A tyrosine sits on a loop of the target, a Post-SET domain-containing protein from Plasmodiophoridae, with a glutamate on one side and a glycine on the other. Nearby strands add nonpolar side chains and more acidic ones. This was the site for an 82-residue helical minibinder. All structures and outcomes here were computed rather than measured, so every effect on binding is a prediction.

The target sequence: MSLFADAPAPSIVASDGVRPEPQLFTFRHDSSGKFVAAVAALKTGTTVFEEVGEVRSLPDKYTLQLDDGQHMLCAGPLIFCNHSCEPNCKAQVEYGLVRMVAIKQINAGDPITFDYNTTEWDMASPFDCICGASNCKKRVAGFKNLTPAQKADIDRALMSPFILEKATQPAKQA

The starting binder: QEILTPYELEIEKQRIYSTARLEELRGKLEKFKKRGPSPKDIRIMDKLLKFAEEKINKADFEAAKILMNFFSNLLEERLAQQ

Co-folded model of the target and the binder:
């Protein structure tokens, strides 16, 4: 019967111009909006995605901080990763590139989350946390705004290089 | 001989263009290093070009462009501070 090379329809060329590797996340929607979720179980250490973005001098609710005066515009999945005080991922910041890396076992359908305090020093758009974690810090406003006990509670391995560097500097007097 | 589709030919054009820009920027980085810049700036600039090369190798030319633009803007800013 039909021997044919059923060439699949050409992929839409998006980010890499070749056949993409399987995507590990999907977008989901609920009453609070759009968010990133795992499509399958993910092991600790898995890179869920990598993202690069245009760097701007001023922050807003769509940026991730790389350094003083350097804020990456998150035009991909990163902006839809919700905050959690007990996250399942870290944002591994490599200056011009951010990797979302699993820090625990993630089940299919689970939201992909990271702790925004590990990348933002003083957030442009702070908010009250509703993550539900037993250790919830109640307010998400950036690392600067945490109590000393809350700062000590964050695993240093989750902090961006910028936050690690900034946190070890002497406090400036205003 | 390998025959490339029009799609594959466009990818090779973008790779050649992006690689040429990367090599130009590597040259600028080597000149910049001779001016004695901060070790932090050198590390950042080295990483940006390393990641841009990785994105070119994966045919992610939009990401490579973003990284090389960030490199160029950072270099321009540091040269203006001289």
């Amino acid at each position: 019967m039909s021997l044919f090379a059923d060439a699949p329809a050409p992929s839409i060329v998006a980010s890499d111009g070749v056949r993409p590797e399987p995507q590990l996340f999907t977008f989901r929607h609920d009453s609070s909006g759009k968010f990133v979720a795992a499509v399958a179980a993910l092991k600790t250490g898995t890179t869920v995605f990598e993202e690069v973005g245009e760097v701007r001098s001023l922050p807003d609710k769509y940026t991730l901080q790389l350094d003083d005066g350097q804020h990456m515009l998150c035009a991909g999945p990163l902006i839809f990763c919700n905050h959690s005080c007990e996250p399942n991922c870290k944002a591994q910041v490599e200056y011009g590139l951010v990797r979302m890396v699993a820090i625990k076992q993630i089940n299919a359908g689970d939201p992909i989350t990271f702790d925004y305090n590990t990348t933002e020093w003083d957030m442009a758009s702070p908010f009250d946390c509703i993550c539900g974690a037993s250790n919830c810090k109640k307010r998400v406003a950036g690392f600067k705004n945490l109590t000393p006990a809350q700062k000590a509670d964050i695993d240093r391995a989750l902090m961006s290089p910028f936050i690690l560097e900034k946190a070890t500097q002497p406090a400036k007097q205003a | 001989q390998e025959i490339l589709t029009p799609y594959e030919l466009e990818i090779e054009k973008q790779r050649i263009y992006s690689t040429a820009r990367l090599e130009e920027l590597r040259g600028k980085l080597e000149k910049f290093k001779k001016r004695g810049p901060s070790p932090k700036d050198i590390r950042i600039m080295d990483k940006l070009l390393k990641f841009a090369e990785e994105k070119i190798n994966k045919a992610d030319f939009e990401a490579a462009k973003i990284l090389m633009n960030f490199f160029s803007n950072l270099l321009e800013e540091r040269l203006a501070q001289q």

At the start, the binder met the target with its second and third helices. From helix 2, I44 rested on the target's tyrosine, Y95, and F51 lay against the target's E94 and L97. The same helix supplied salt bridges from K40 to the target's D67 and E165, from K47 to E94 and from K55 to E50. From helix 3, I66, L67 and F70 covered a patch including the target's V52, G53, V55 and G96. Each design was built on the best one so far, the incumbent, and compared with it.

The first design made the replacements Y7→K/K55→F/A59→K, and its predicted hold on the target was far looser. The model found no reliable placement for it. Binder Y7 had made no lasting contact, and A59 had only grazed the target's V18. A phenylalanine cannot reproduce K55's salt bridge to the target's E50, which makes that replacement a plausible culprit, though the three were not separated.

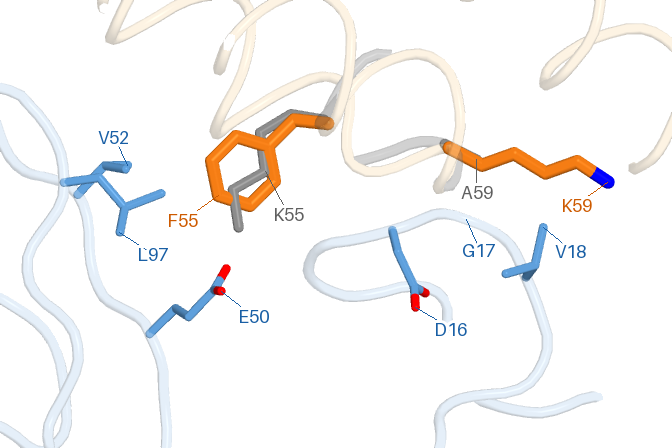
K55→F/A59→K near the target's V18, E50 and L97, with old side chains in gray, new ones in orange and target residues in blue. Each close-up shows one of several predicted models, with close polar atoms joined by dashes; some don't hold up in repeat predictions, and the text doesn't count them.

For the K55→R/A59→M/D60→A variant, the interface was predicted to bind worse. Arginine kept the bridge to the target's E50 and reached L97, but it also brought its positive charge close to the target's R99. Binder M59 still only brushed V18, and position 60 stayed clear of the target. The binder shifted, and its K47 lost the bridge to E94. Repulsion and that lost pairing could both have contributed.

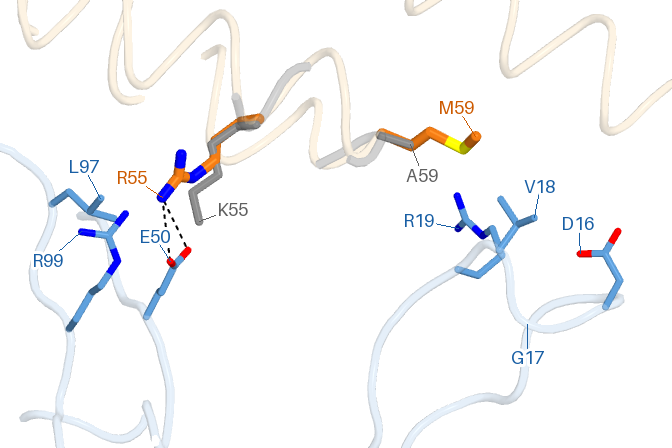
K55→R/A59→M beside the target's V18, E50, L97 and R99.

With K47→S/L67→K, the binder likely ranked far below the incumbent. No dependable bound structure emerged. Serine removed the charge that had paired with the target's E94, while lysine put a charge where leucine had nestled against the target's V52 and G96. Either could have been costly.

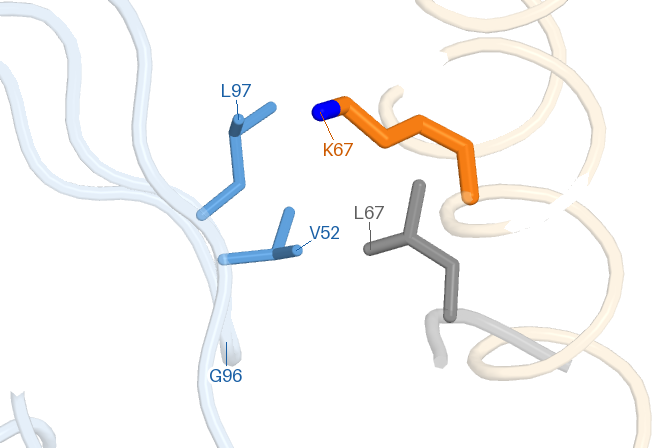
L67→K with the target's V52, G96 and L97.

L67→A on its own made the modeled grip far looser, again leaving the binder without a trustworthy placement. Alanine adds no charge, but it is too short to fill the space leucine occupied against the target's V52 and G96. Together with the lysine design, this suggested that binder position 67 needed a side chain both nonpolar and reasonably large.

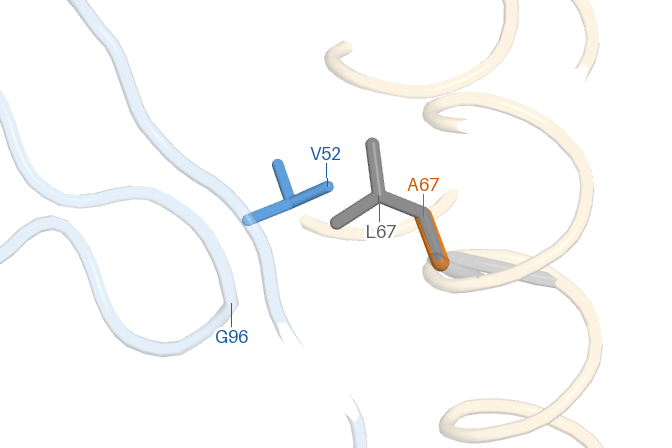
L67→A next to the target's V52 and G96.

The D60→W/F61→L/L74→V variant was expected to bind far worse. Its position on the target could not be settled, and the old contacts offered little explanation: binder D60 and F61 had no steady partners there, and L74 merely skimmed the target's Q70. The replacements may have disturbed helix 3 or the loop leading into it.

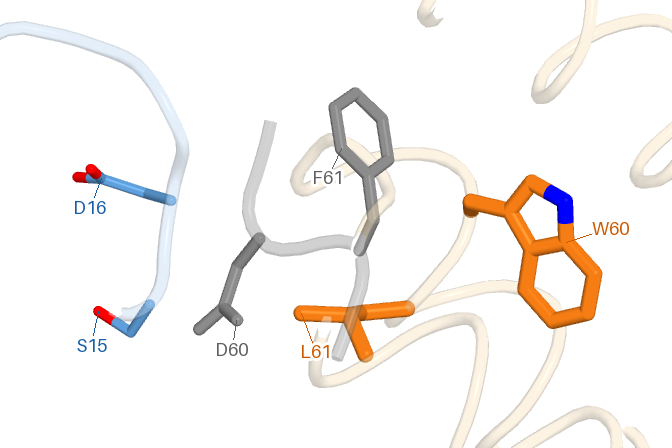
D60→W/F61→L near the target's S15 and D16.

With I66→H, the binder likely ranked alongside the incumbent. Isoleucine had lain against the target's V52 and G53, whereas histidine, in a shifted complex, lay against G53 and E54. A partly polar ring may suit this border between nonpolar and acidic surface about as well as isoleucine does. The starting binder remained the incumbent.

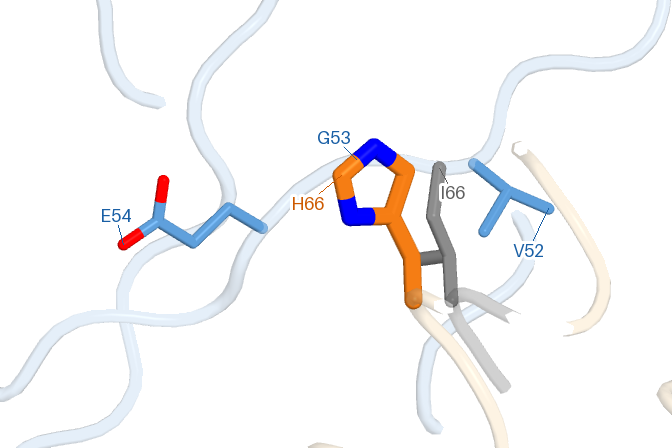
I66→H against the target's V52, G53 and E54.

Next came L9→Q, and the predicted hold was tighter. Neither leucine nor glutamine at this helix 1 position made steady contact with the target. The binder did settle differently, so the effect was presumably indirect, but the contacts did not reveal its cause. This design became the incumbent.

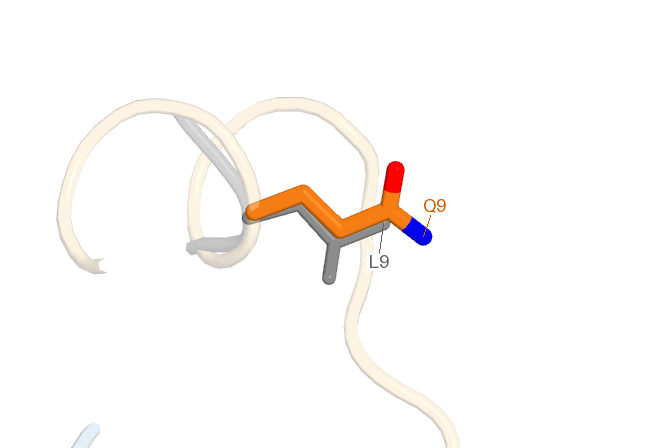
L9→Q on the binder, with no target residue near enough to show.

For the I11→W variant, the interface was predicted to bind about the same. The binder moved, but the large tryptophan found no lasting partner on the target, just as isoleucine had found none. The replacement was not kept.

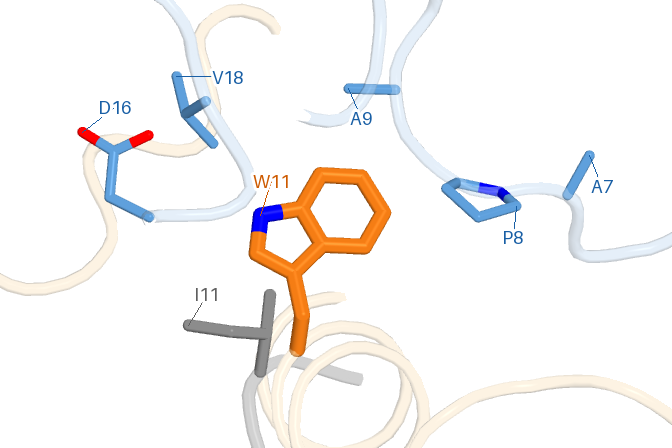
I11→W with the target's P8, A9, D16 and V18.

With Y7→E/F70→V, the binder likely ranked above the incumbent. Binder position 7 stayed off the interface. In the incumbent, F70 had spread across the target's V55, L66, Q70, Y95 and G96, while the smaller valine sat against E54, V55 and Y95. As the binder repositioned, its L48 and L74 both came onto Y95, and its L67 left G96. Removing the bulky ring may have let both helices close around the tyrosine, although a contribution from E7 could not be excluded. Both replacements were carried forward.

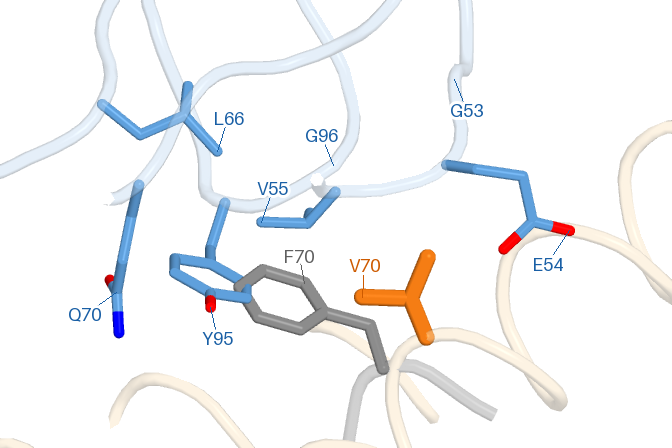
F70→V among the target's E54, V55, Q70, Y95 and G96.

The pair I66→K/V70→N left the computed hold far looser. Binder I66 had by now been touching the target's V52, G53 and E54, but lysine kept only V52. Asparagine stayed against the target's V55 and hydrogen-bonded to the backbone of G53 and V55, while giving up E54 and Y95. The binder shifted, and its L74 also came off Y95. The new hydrogen bonds apparently did not repay the lost packing, perhaps because polar groups must shed water to form them.

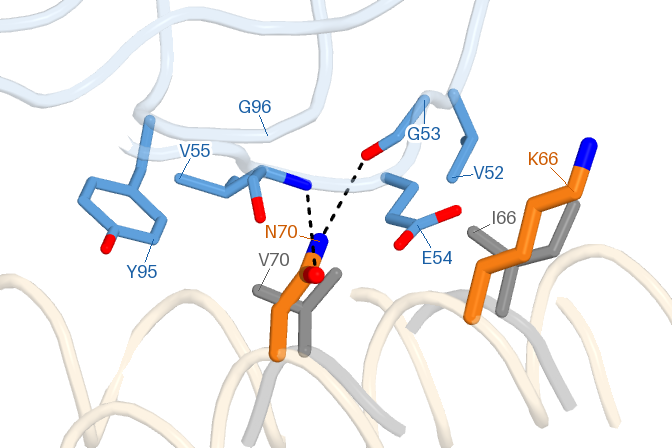
I66→K/V70→N facing the target's V52, G53, E54, V55 and Y95.

The E2→H/M45→L/D60→N variant was predicted to bind better. None of these binder positions touched the target steadily, before or after. Removing two negative charges could help near an acidic site, and leucine might steady helix 2, but the contacts confirmed neither idea. All three replacements passed into the new incumbent.

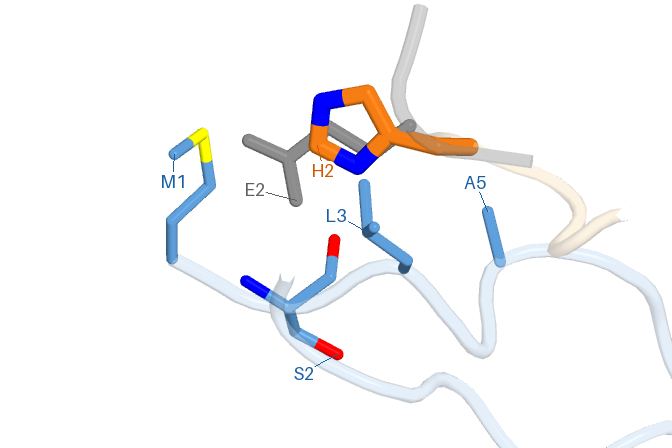
E2→H near the target's M1, S2, L3 and A5.

With K65→S, the binder likely stood level with the incumbent. Neither side chain at this helix 3 position engaged the target. A shift pulled the binder's A63 off the target's V52 at no evident cost, and the incumbent stayed.

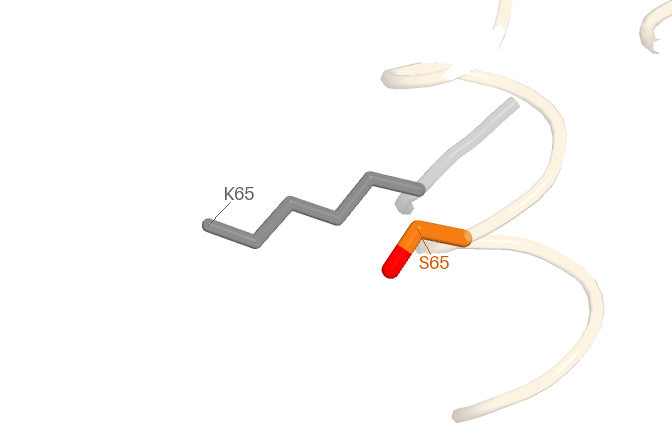
K65→S on the binder, with no target residue within drawing range.

After H2→V, the modeled hold was neither tighter nor looser. Valine, like histidine, had no regular contact with the target, so the incumbent seemed not to depend on histidine in particular. Binder A63 again slipped off the target's V52, hinting that this small contact was dispensable. H2 was retained.

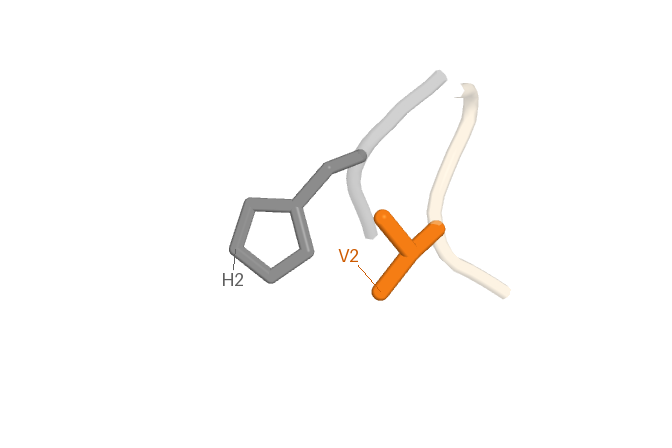
H2→V on the binder, with no target residue close enough to appear.

For the L4→E/I44→V variant, the interface was expected to bind worse. Binder position 4 remained away from the target, and valine at 44 still rested on the target's Y95. Being one carbon smaller, it may have covered the ring less fully, or the added negative charge may have been unhelpful. The contacts did not distinguish these possibilities.

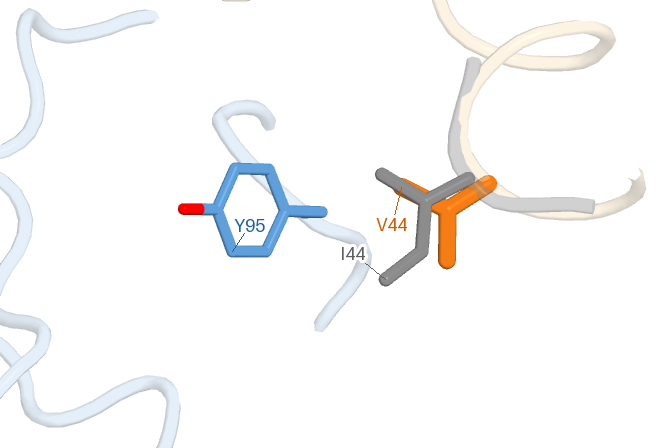
I44→V against the target's Y95.

With L4→I/E8→F/E12→G, the binder likely ranked about even with the incumbent. None of the three positions held a steady target contact in either form. The binder shifted and its R15 gained a salt bridge to the target's D16, but this brought no net predicted benefit, and the replacements were dropped.

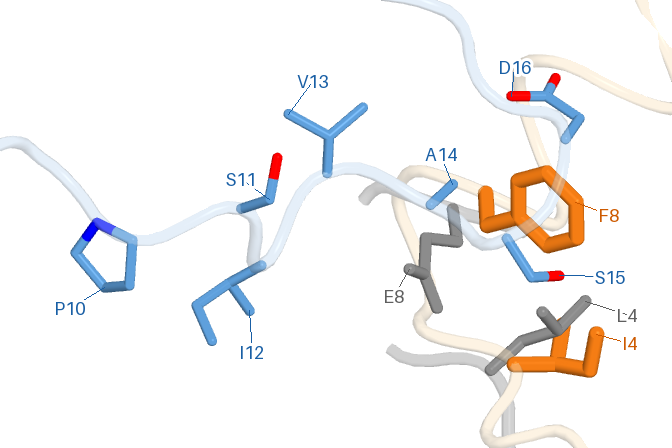
L4→I/E8→F beside the target's stretch from P10 to D16.

The best design overall was therefore the one carrying E2→H/Y7→E/L9→Q/M45→L/D60→N/F70→V. It was predicted to bind far better than the starting binder, with a confidently modeled interface, even though only the replacement at position 70 directly touched the target.

Its sequence: QHILTPEEQEIEKQRIYSTARLEELRGKLEKFKKRGPSPKDIRILDKLLKFAEEKINKANFEAAKILMNVFSNLLEERLAQQ

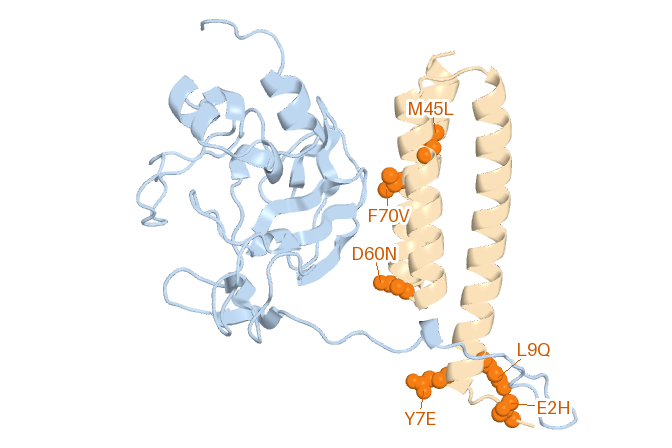
The final complex, with the target in pale blue, the binder in pale orange and the side chains that differ from the start as orange spheres.

For this target, the predictions favored surrounding Y95 with aliphatic side chains, supplied by binder I44, L48, V70 and L74. They also favored covering the target's V52, where L67 gave the clearest lesson: keep a full-sized nonpolar residue there. Binder position 66 accepted isoleucine or histidine, and position 70 did best in designs with a compact valine. Around this core, binder F51 lay against the target's E94 and L97, N69 hydrogen-bonded to E54, and the lysines K40, K47 and K55 paired with D67, E94 and E50, respectively.

The predictions argued against shrinking binder L67. More tentatively, because these replacements came in groups, they disfavored lysine at 66 or 67, asparagine at 70, a smaller residue at 44, the loss of K47 or K55, and an arginine at 55 that approaches the target's R99. An extra hydrogen bond or salt bridge did not guarantee a gain, so the modeled preference was for snug nonpolar packing around the target's Y95 and V52, bordered by lysines facing its acidic residues.